A binder to this site on a eukaryotic UBC-like protein has to cover exposed nonpolar side chains while accommodating the acidic residues and backbone groups around them. The surface is made up of an N-terminal tail, the helix that follows it and a neighbouring loop. All structures and binding effects described here are computed, not measured.

Target: MAKIPRNFKLMEELEKGEKGIGDGTCSYGLKDGDDMLMSNWNGTILGPGHSVHENRIYSLSLYCGDHYPDVPPTVSFVSRINLPCVNQQTGQVDSSRLACLSNWKRTYGLETVLTELRREMASPQNRKLPQPPEGTFY

Starting binder: SAFAGLGPAEKKVRRKRLLRILRKKIREVKALIKRLQIRMAKTGNKKDYGMLLSGKNQGVVYLAELQAELKEVKQ

Predicted starting complex, target first:
Amino acid sequence: MAKIPRNFKLMEELEKGEKGIGDGTCSYGLKDGDDMLMSNWNGTILGPGHSVHENRIYSLSLYCGDHYPDVPPTVSFVSRINLPCVNQQTGQVDSSRLACLSNWKRTYGLETVLTELRREMASPQNRKLPQPPEGTFY
Amino acid sequence: SAFAGLGPAEKKVRRKRLLRILRKKIREVKALIKRLQIRMAKTGNKKDYGMLLSGKNQGVVYLAELQAELKEVKQ
Repeated sequence: MAKIPRNFKLMEELEKGEKGIGDGTCSYGLKDGDDMLMSNWNGTILGPGHSVHENRIYSLSLYCGDHYPDVPPTVSFVSRINLPCVNQQTGQVDSSRLACLSNWKRTYGLETVLTELRREMASPQNRKLPQPPEGTFY
Repeated sequence: SAFAGLGPAEKKVRRKRLLRILRKKIREVKALIKRLQIRMAKTGNKKDYGMLLSGKNQGVVYLAELQAELKEVKQ
């Protein structure tokens, strides 16, 4: 099967993000609308219910490099969050500690990453972790 | 090959499924290319145009590759 090329995949993802993804608890879009290479993206995650994250809105930055989607995006939280896969000094998501990033497949996308991060927040291990104050940033 | 190690009946079923997948993908790719072309015609912004053109050109190459695969599977 022929492989979808980077810029065409990113146009597909941009269109999906504009229409709204999944149940609306995650969203993403270009950081700057005139980013011709479509490299820099903003993401948002609504904190899952039945967790310490409930009613919080988390902002993220995602970067799709030249070899995307053969290589995963790099991902950083802008909003502070106490989560095992997130570096507490920088907000960077450790790719070895999130399944979709450590076992990346070129069929995955930005929705995959945000959805898995939200699932991590809801997990029994993480849903009660003490959190930094709402509205604080790296 | 995608059909290696299969008996004749299994090859026929797999072939039909692959044809459906490829035809659906080709239709979807054509639709996105068309939407990109429409957006290119509407935009007055040079940076938007460049982004759209780059995506459209990669889509056209991708479409040609999918069409070649479809031809191979039909044989």

The binder's first helix lays Val29, Leu32, Ile33 and Leu36 against target Phe8, while its Arg35 and Arg39 pair with target Glu15 and Glu18. Its second helix runs from the target loop around Met36 to the target's tail.

Trial 1 makes Ala2Phe in the binder's N-terminal loop, and the design ranks higher. Alanine has no lasting contact with the target, whereas the phenylalanine ring just reaches target Met1. A little extra nonpolar cover may account for the gain, though the contact is marginal. The change is carried forward.

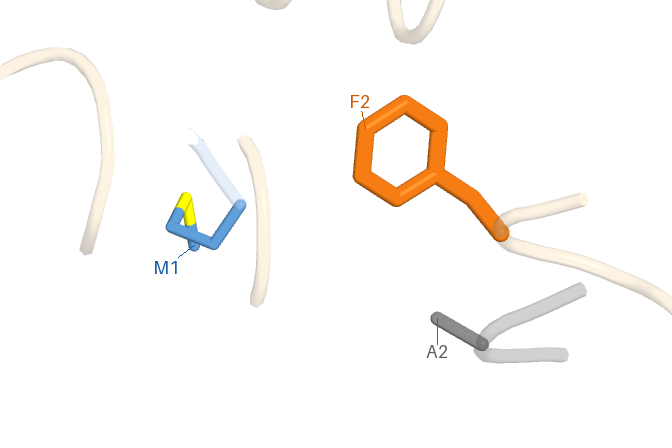
Ala2Phe beside target Met1, with the old side chain in gray, the new one in orange and the target in blue. Only one of the repeated predictions is pictured each time, with dashes for its possible hydrogen bonds; a bond that most other predictions lack is treated as absent in the text.

Trial 2 combines Lys47Asn and Glu69Asp in the second helix, and predicted binding is much stronger. Lys47 forms a salt bridge with target Asp34; asparagine hydrogen-bonds to it instead and rests against target Met36. The shorter Asp69 keeps the contact with target Met1 and the hydrogen bond to the backbone of target Ala2, while binder Ile21 and Lys25 also close on Met1. A snugger fit around the tail is plausible, but neither change can be credited alone. Both join the running best.

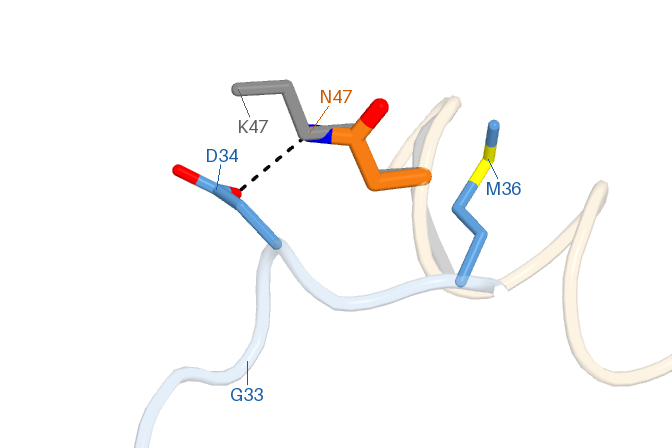
Lys47Asn with target Gly33, Asp34 and Met36.

With Leu52Ala in trial 3, the modelled interface improves greatly. Both side chains only graze target Met11 from the second helix. Nearby, binder Arg39 gains contact with Met11, and binder Met51 trades Met11 for target Leu30. Removing bulk may let these neighbours settle, but the contacts at position 52 do not themselves explain the gain. Ala52 is kept.

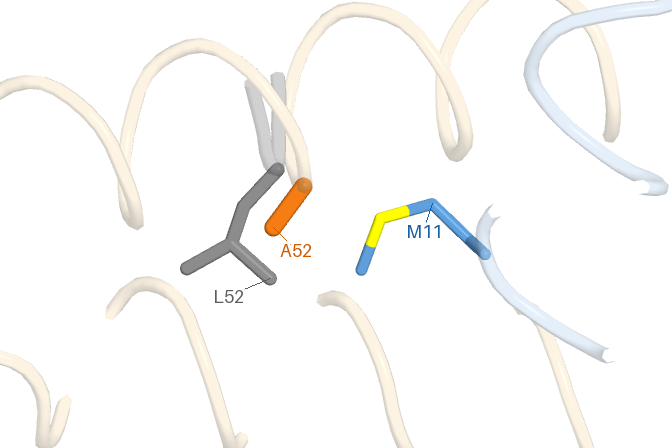
Leu52Ala next to target Met11.

Trial 4 pairs Leu22Tyr with Gln58His and ranks far below the running best. Leu22 lies against target Met1, while Gln58 sits on target Pro5 and Asn7 and hydrogen-bonds to the backbone of Asn7 and Phe8. The variant cannot be placed reliably on the target, so any crowding by the new rings is conjecture. Neither change is kept.

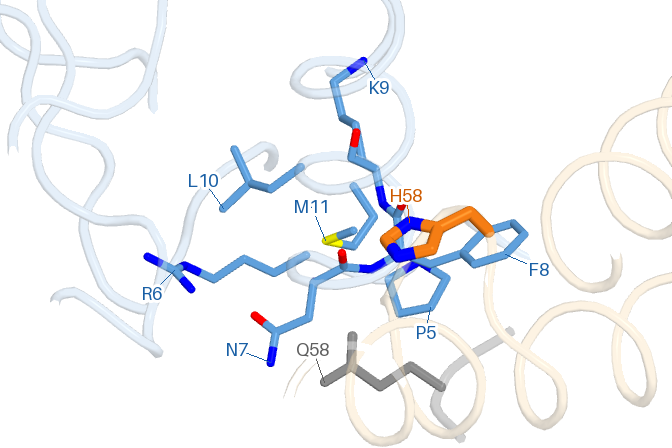
Gln58His laid onto the earlier design's pose, near target Pro5, Asn7 and Phe8.

Asn47Ala, in trial 5, is predicted to be tolerated, with no clear gain. In the running best, asparagine touches target Gly33, Asp34 and Met36, and alanine retains only Asp34. The wider contact with this loop therefore seems to add little. Asn47 stays.

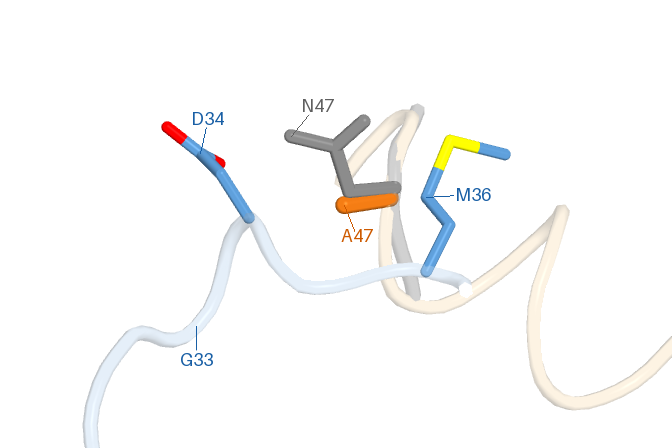
Asn47Ala against target Gly33, Asp34 and Met36.

Trial 6 introduces Ile33Val and Tyr62Ile, and predicted binding is much weaker. Valine, one carbon shorter, no longer reaches target Phe8. Tyr62 spreads across the target's tail from Ala2 to Pro5 and onto Phe8, whereas isoleucine meets only Pro5. Binder Lys25 and Asp69 also lose their packing against target Met1. Both changes uncover nonpolar surface, so either could be responsible, and both are dropped.

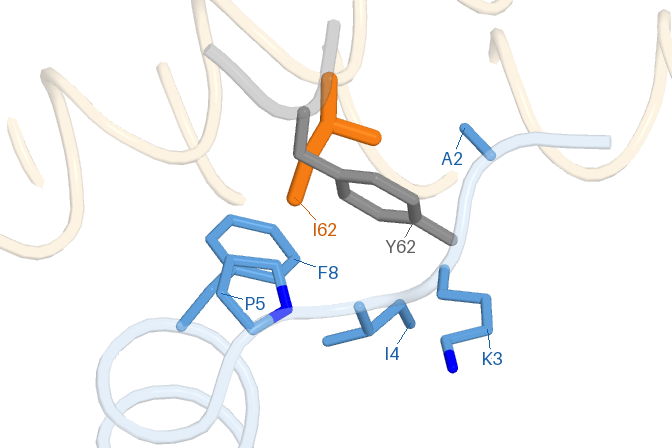
Tyr62Ile with target Ala2, Lys3, Ile4, Pro5 and Phe8.

Leu36Val and Tyr62Met come together in trial 7 and are expected to hurt badly. Leu36 covers target Phe8 and Met11, and Tyr62 links Phe8 to the tail. No dependable bound arrangement emerges for the variant. Valine may be too short, and a flexible methionine may be a poor substitute for a flat ring, but the effects cannot be separated. The running best stands.

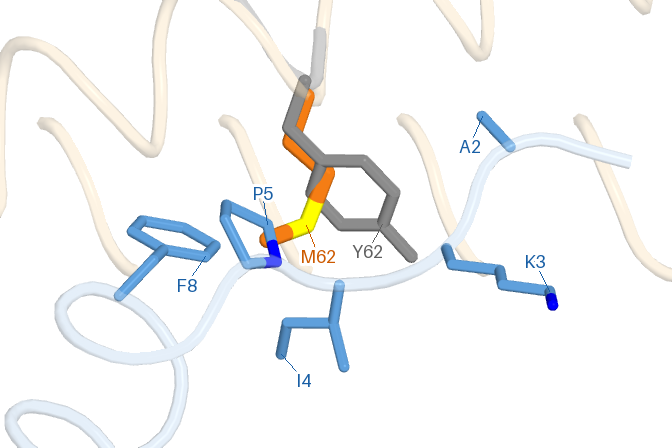
Tyr62Met laid onto the earlier design's pose, beside target Ala2 to Pro5 and Phe8.

In trial 8, with Met51Ile and Gly55Ile, the modelled interface deteriorates sharply. Met51 reaches target Leu30, Met36 and Met38, but the branched isoleucine keeps only Met36. Ile55 presses on target Asn7, Phe8 and Met11, which glycine only skims. Meanwhile binder Ile21 and Lys25 lose target Met1, and binder Arg39 lets go of Met11. The added bulk may prop the binder away from the target, though the loss at position 51 could matter as much. The pair is discarded.

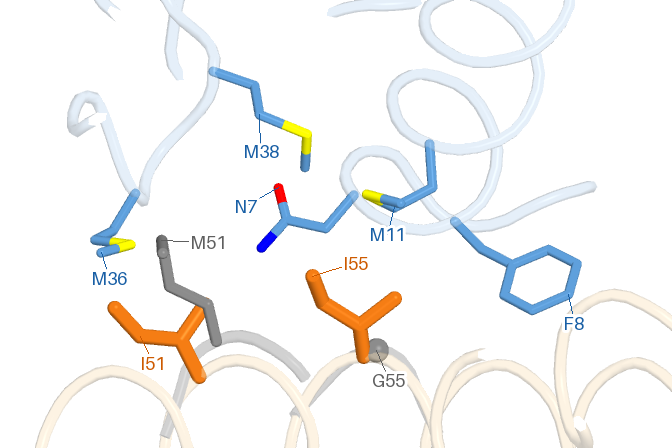
Met51Ile and Gly55Ile with target Asn7, Phe8, Met11, Met36 and Met38, the old binder laid onto the new pose.

Trial 9, Phe2Val with Val29Glu, ranks far lower. Position 2 loses its contact with target Met1, position 29 loses target Phe8, and the binder shifts, with its Ile21 also leaving Met1. A carboxylate is costly to bury beside a phenyl ring, which may explain the movement, but removing Phe2 could contribute too. Neither change is retained.

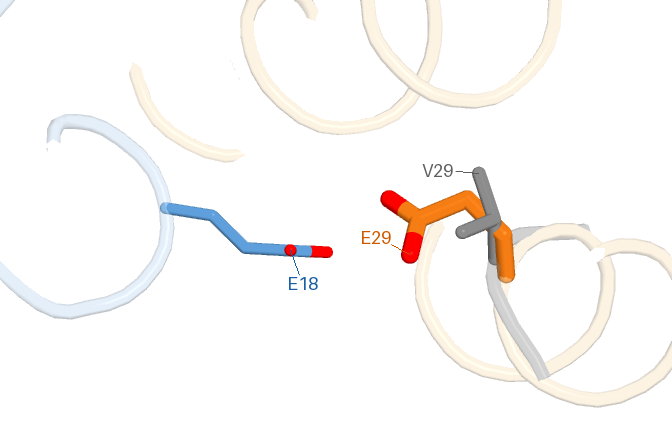
Val29Glu and target Glu18, with the old binder laid onto the new pose.

Trial 10 makes Gln58Glu, and predicted binding is essentially unchanged. Glutamate has nearly the shape of glutamine and preserves both the packing on target Pro5 and Asn7 and the hydrogen bonds to the backbone of Asn7 and Phe8. An added hydrogen bond to Asn7 brings no evident benefit. What seems to count is an oxygen acceptor at this reach. Gln58 remains.

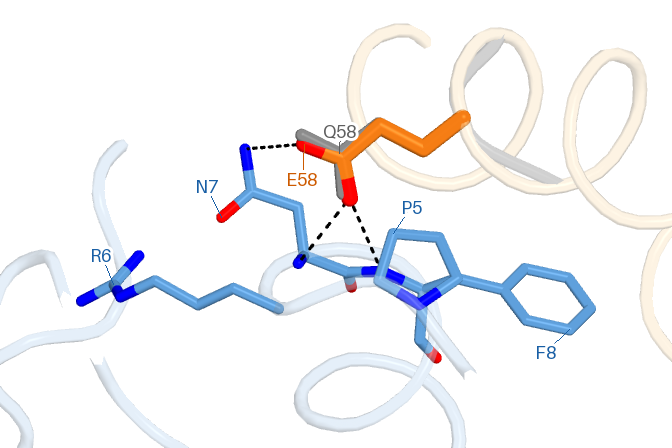
Gln58Glu with target Pro5, Arg6, Asn7 and Phe8.

Asn47Ala and Gln67Lys, in trial 11, rank about level with the running best. Here alanine touches target Asp34 and Met36 but not Gly33, and neither residue at binder position 67 holds a contact with the target. With so little altered at the interface, a similar rank is unsurprising. The changes are not adopted.

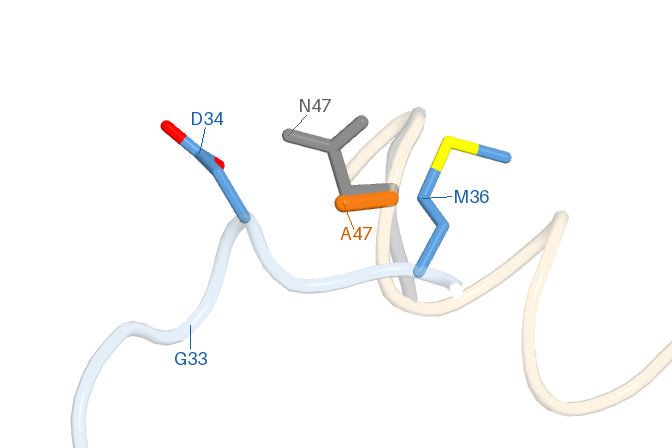
Asn47Ala beside the target loop residues Gly33, Asp34 and Met36.

Trial 12 applies Gln58His alone, and the change is predicted to be severely damaging. The variant has no trustworthy placement on the target. A rigid imidazole probably cannot reproduce the backbone hydrogen bonds that glutamine and glutamate make at target Asn7 and Phe8. This change is enough to account for trial 4, leaving the effect of Leu22Tyr unknown. Gln58 is retained.

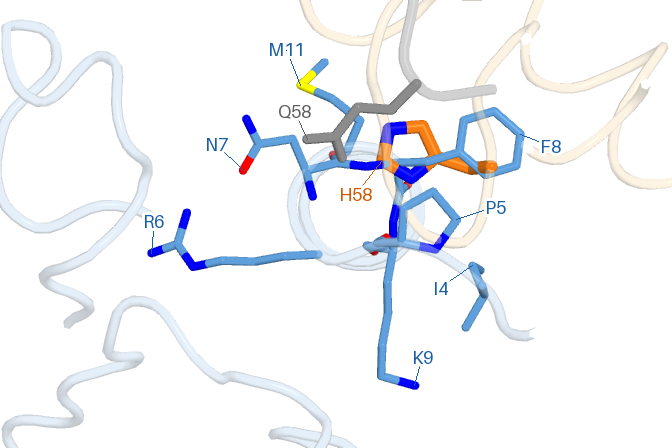
Gln58His laid onto the earlier design's pose, among target residues including Ile4, Pro5, Asn7 and Phe8.

Leu32Phe, in trial 13, is expected neither to help nor to hurt. Leucine lies against target Phe8 and Glu12, and the ring extends that footprint to Met11 and Glu15. There appears to be room for it, but the extra surface is partly charged and may offer a phenyl group little. Leu32 stays.

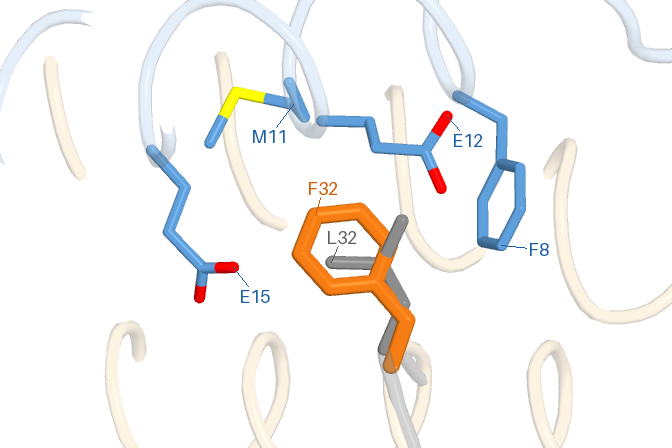
Leu32Phe against target Phe8, Met11, Glu12 and Glu15.

Trial 14 brings in Tyr62Asn and Leu66Arg, and predicted binding is far weaker. Tyr62 covers the target's tail and Phe8, and Leu66, a turn further along, meets target Ala2. The new complex is too uncertain to read contacts from. Replacing this largely nonpolar patch with a small amide and a charge probably leaves the tail unsupported. Both changes are set aside.

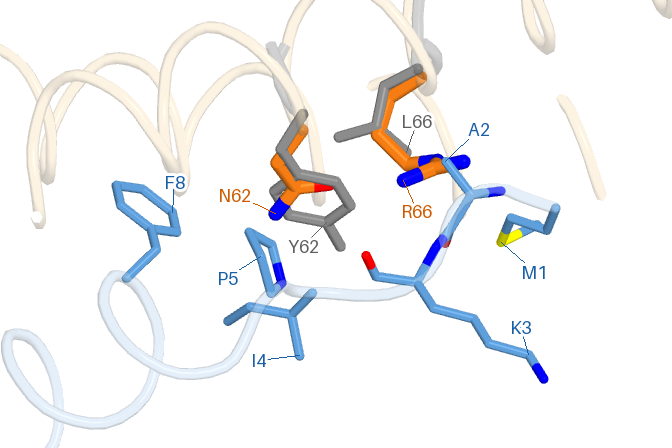
Tyr62Asn and Leu66Arg laid onto the earlier design's pose, with target Met1 to Pro5 and Phe8.

With Glu65Phe in trial 15, the modelled interface holds steady. Either side chain only brushes target Ala2, suggesting that this position is too peripheral for even a large change in chemistry to register. Glu65 is kept.

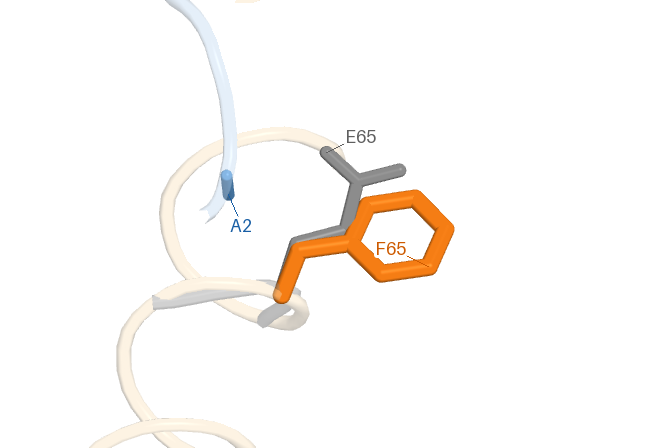
Glu65Phe near target Ala2.

Val29Asp and Leu32Tyr make up trial 16, which ranks much lower. Both original residues lie on target Phe8, and the variant yields no reliable binding geometry. Since position 32 accepts phenylalanine, a charge beside Phe8 is the likelier cause, although the tyrosine hydroxyl cannot be ruled out. The running best is unchanged.

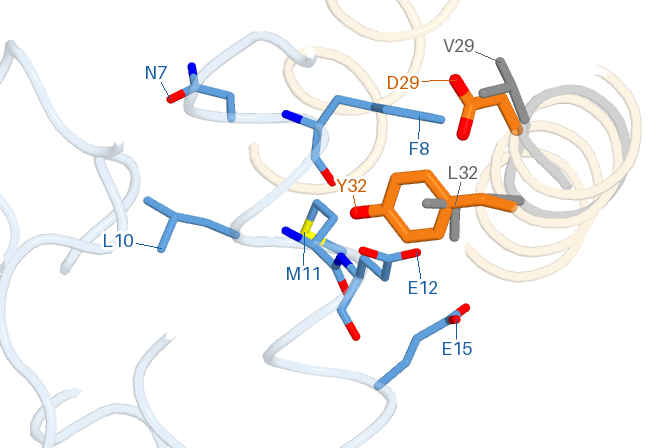
Val29Asp and Leu32Tyr laid onto the earlier design's pose, near target Phe8, Met11, Glu12 and Glu15.

Trial 17 combines Asn47Glu with Gln58Thr, a pair predicted to be highly damaging. Where this variant sits on the target is unresolved. Threonine is probably too short to reach the target backbone that Gln58 engages, and Glu47 may be repelled by target Asp34. Neither effect is isolated, and neither change is carried forward.

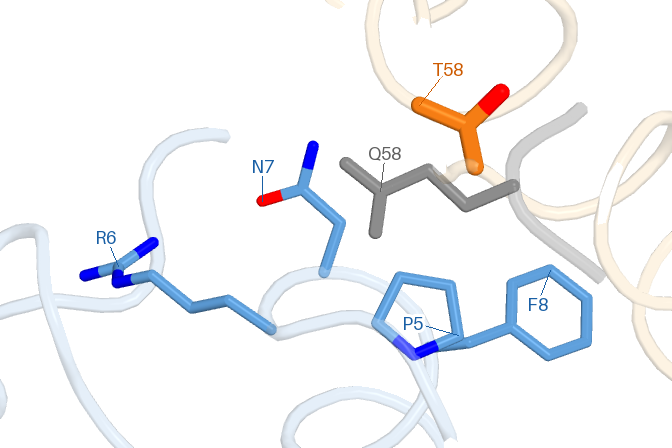
Gln58Thr with target Pro5, Arg6, Asn7 and Phe8.

The best design overall is the one from trial 3, carrying Ala2Phe, Lys47Asn, Leu52Ala and Glu69Asp. It ranks far above the start, and its interface is predicted with confidence.

Final binder: SFFAGLGPAEKKVRRKRLLRILRKKIREVKALIKRLQIRMAKTGNKNDYGMALSGKNQGVVYLAELQADLKEVKQ

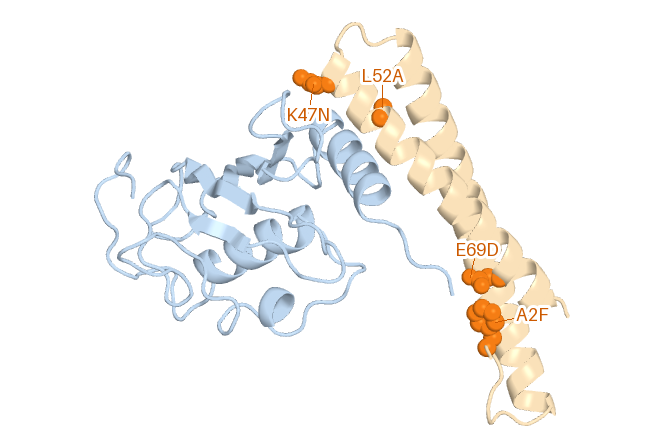
The whole final complex, with the target in pale blue, the binder in pale orange and the side chains that differ from the start as orange spheres.

The predictions favor a binder that surrounds target Phe8 with nonpolar side chains at positions 29, 32, 33 and 36, with either leucine or phenylalanine at 32. They favor a broad ring, as in Tyr62, across the target's tail, and glutamine or glutamate at 58 to hydrogen-bond with the backbone of target Asn7 and Phe8. In the best model, binder Phe2, Ile21, Leu22, Lys25 and Asp69 gather around target Met1, the flexible Met51 reaches target Leu30, Met36 and Met38, and position 52 is small. Binder Arg35 and Arg39 keep their salt bridges to the target helix, though no trial tests them.

Binder positions 65 and 67 appear permissive, and 47 accepts asparagine or alanine. The clearest change to avoid is histidine at 58. On the weaker evidence of paired changes, the predictions also disfavor an acid at 29, shorter side chains at 33, 36 or 58, loss of the ring at 62, and branching at 51 combined with bulk at 55.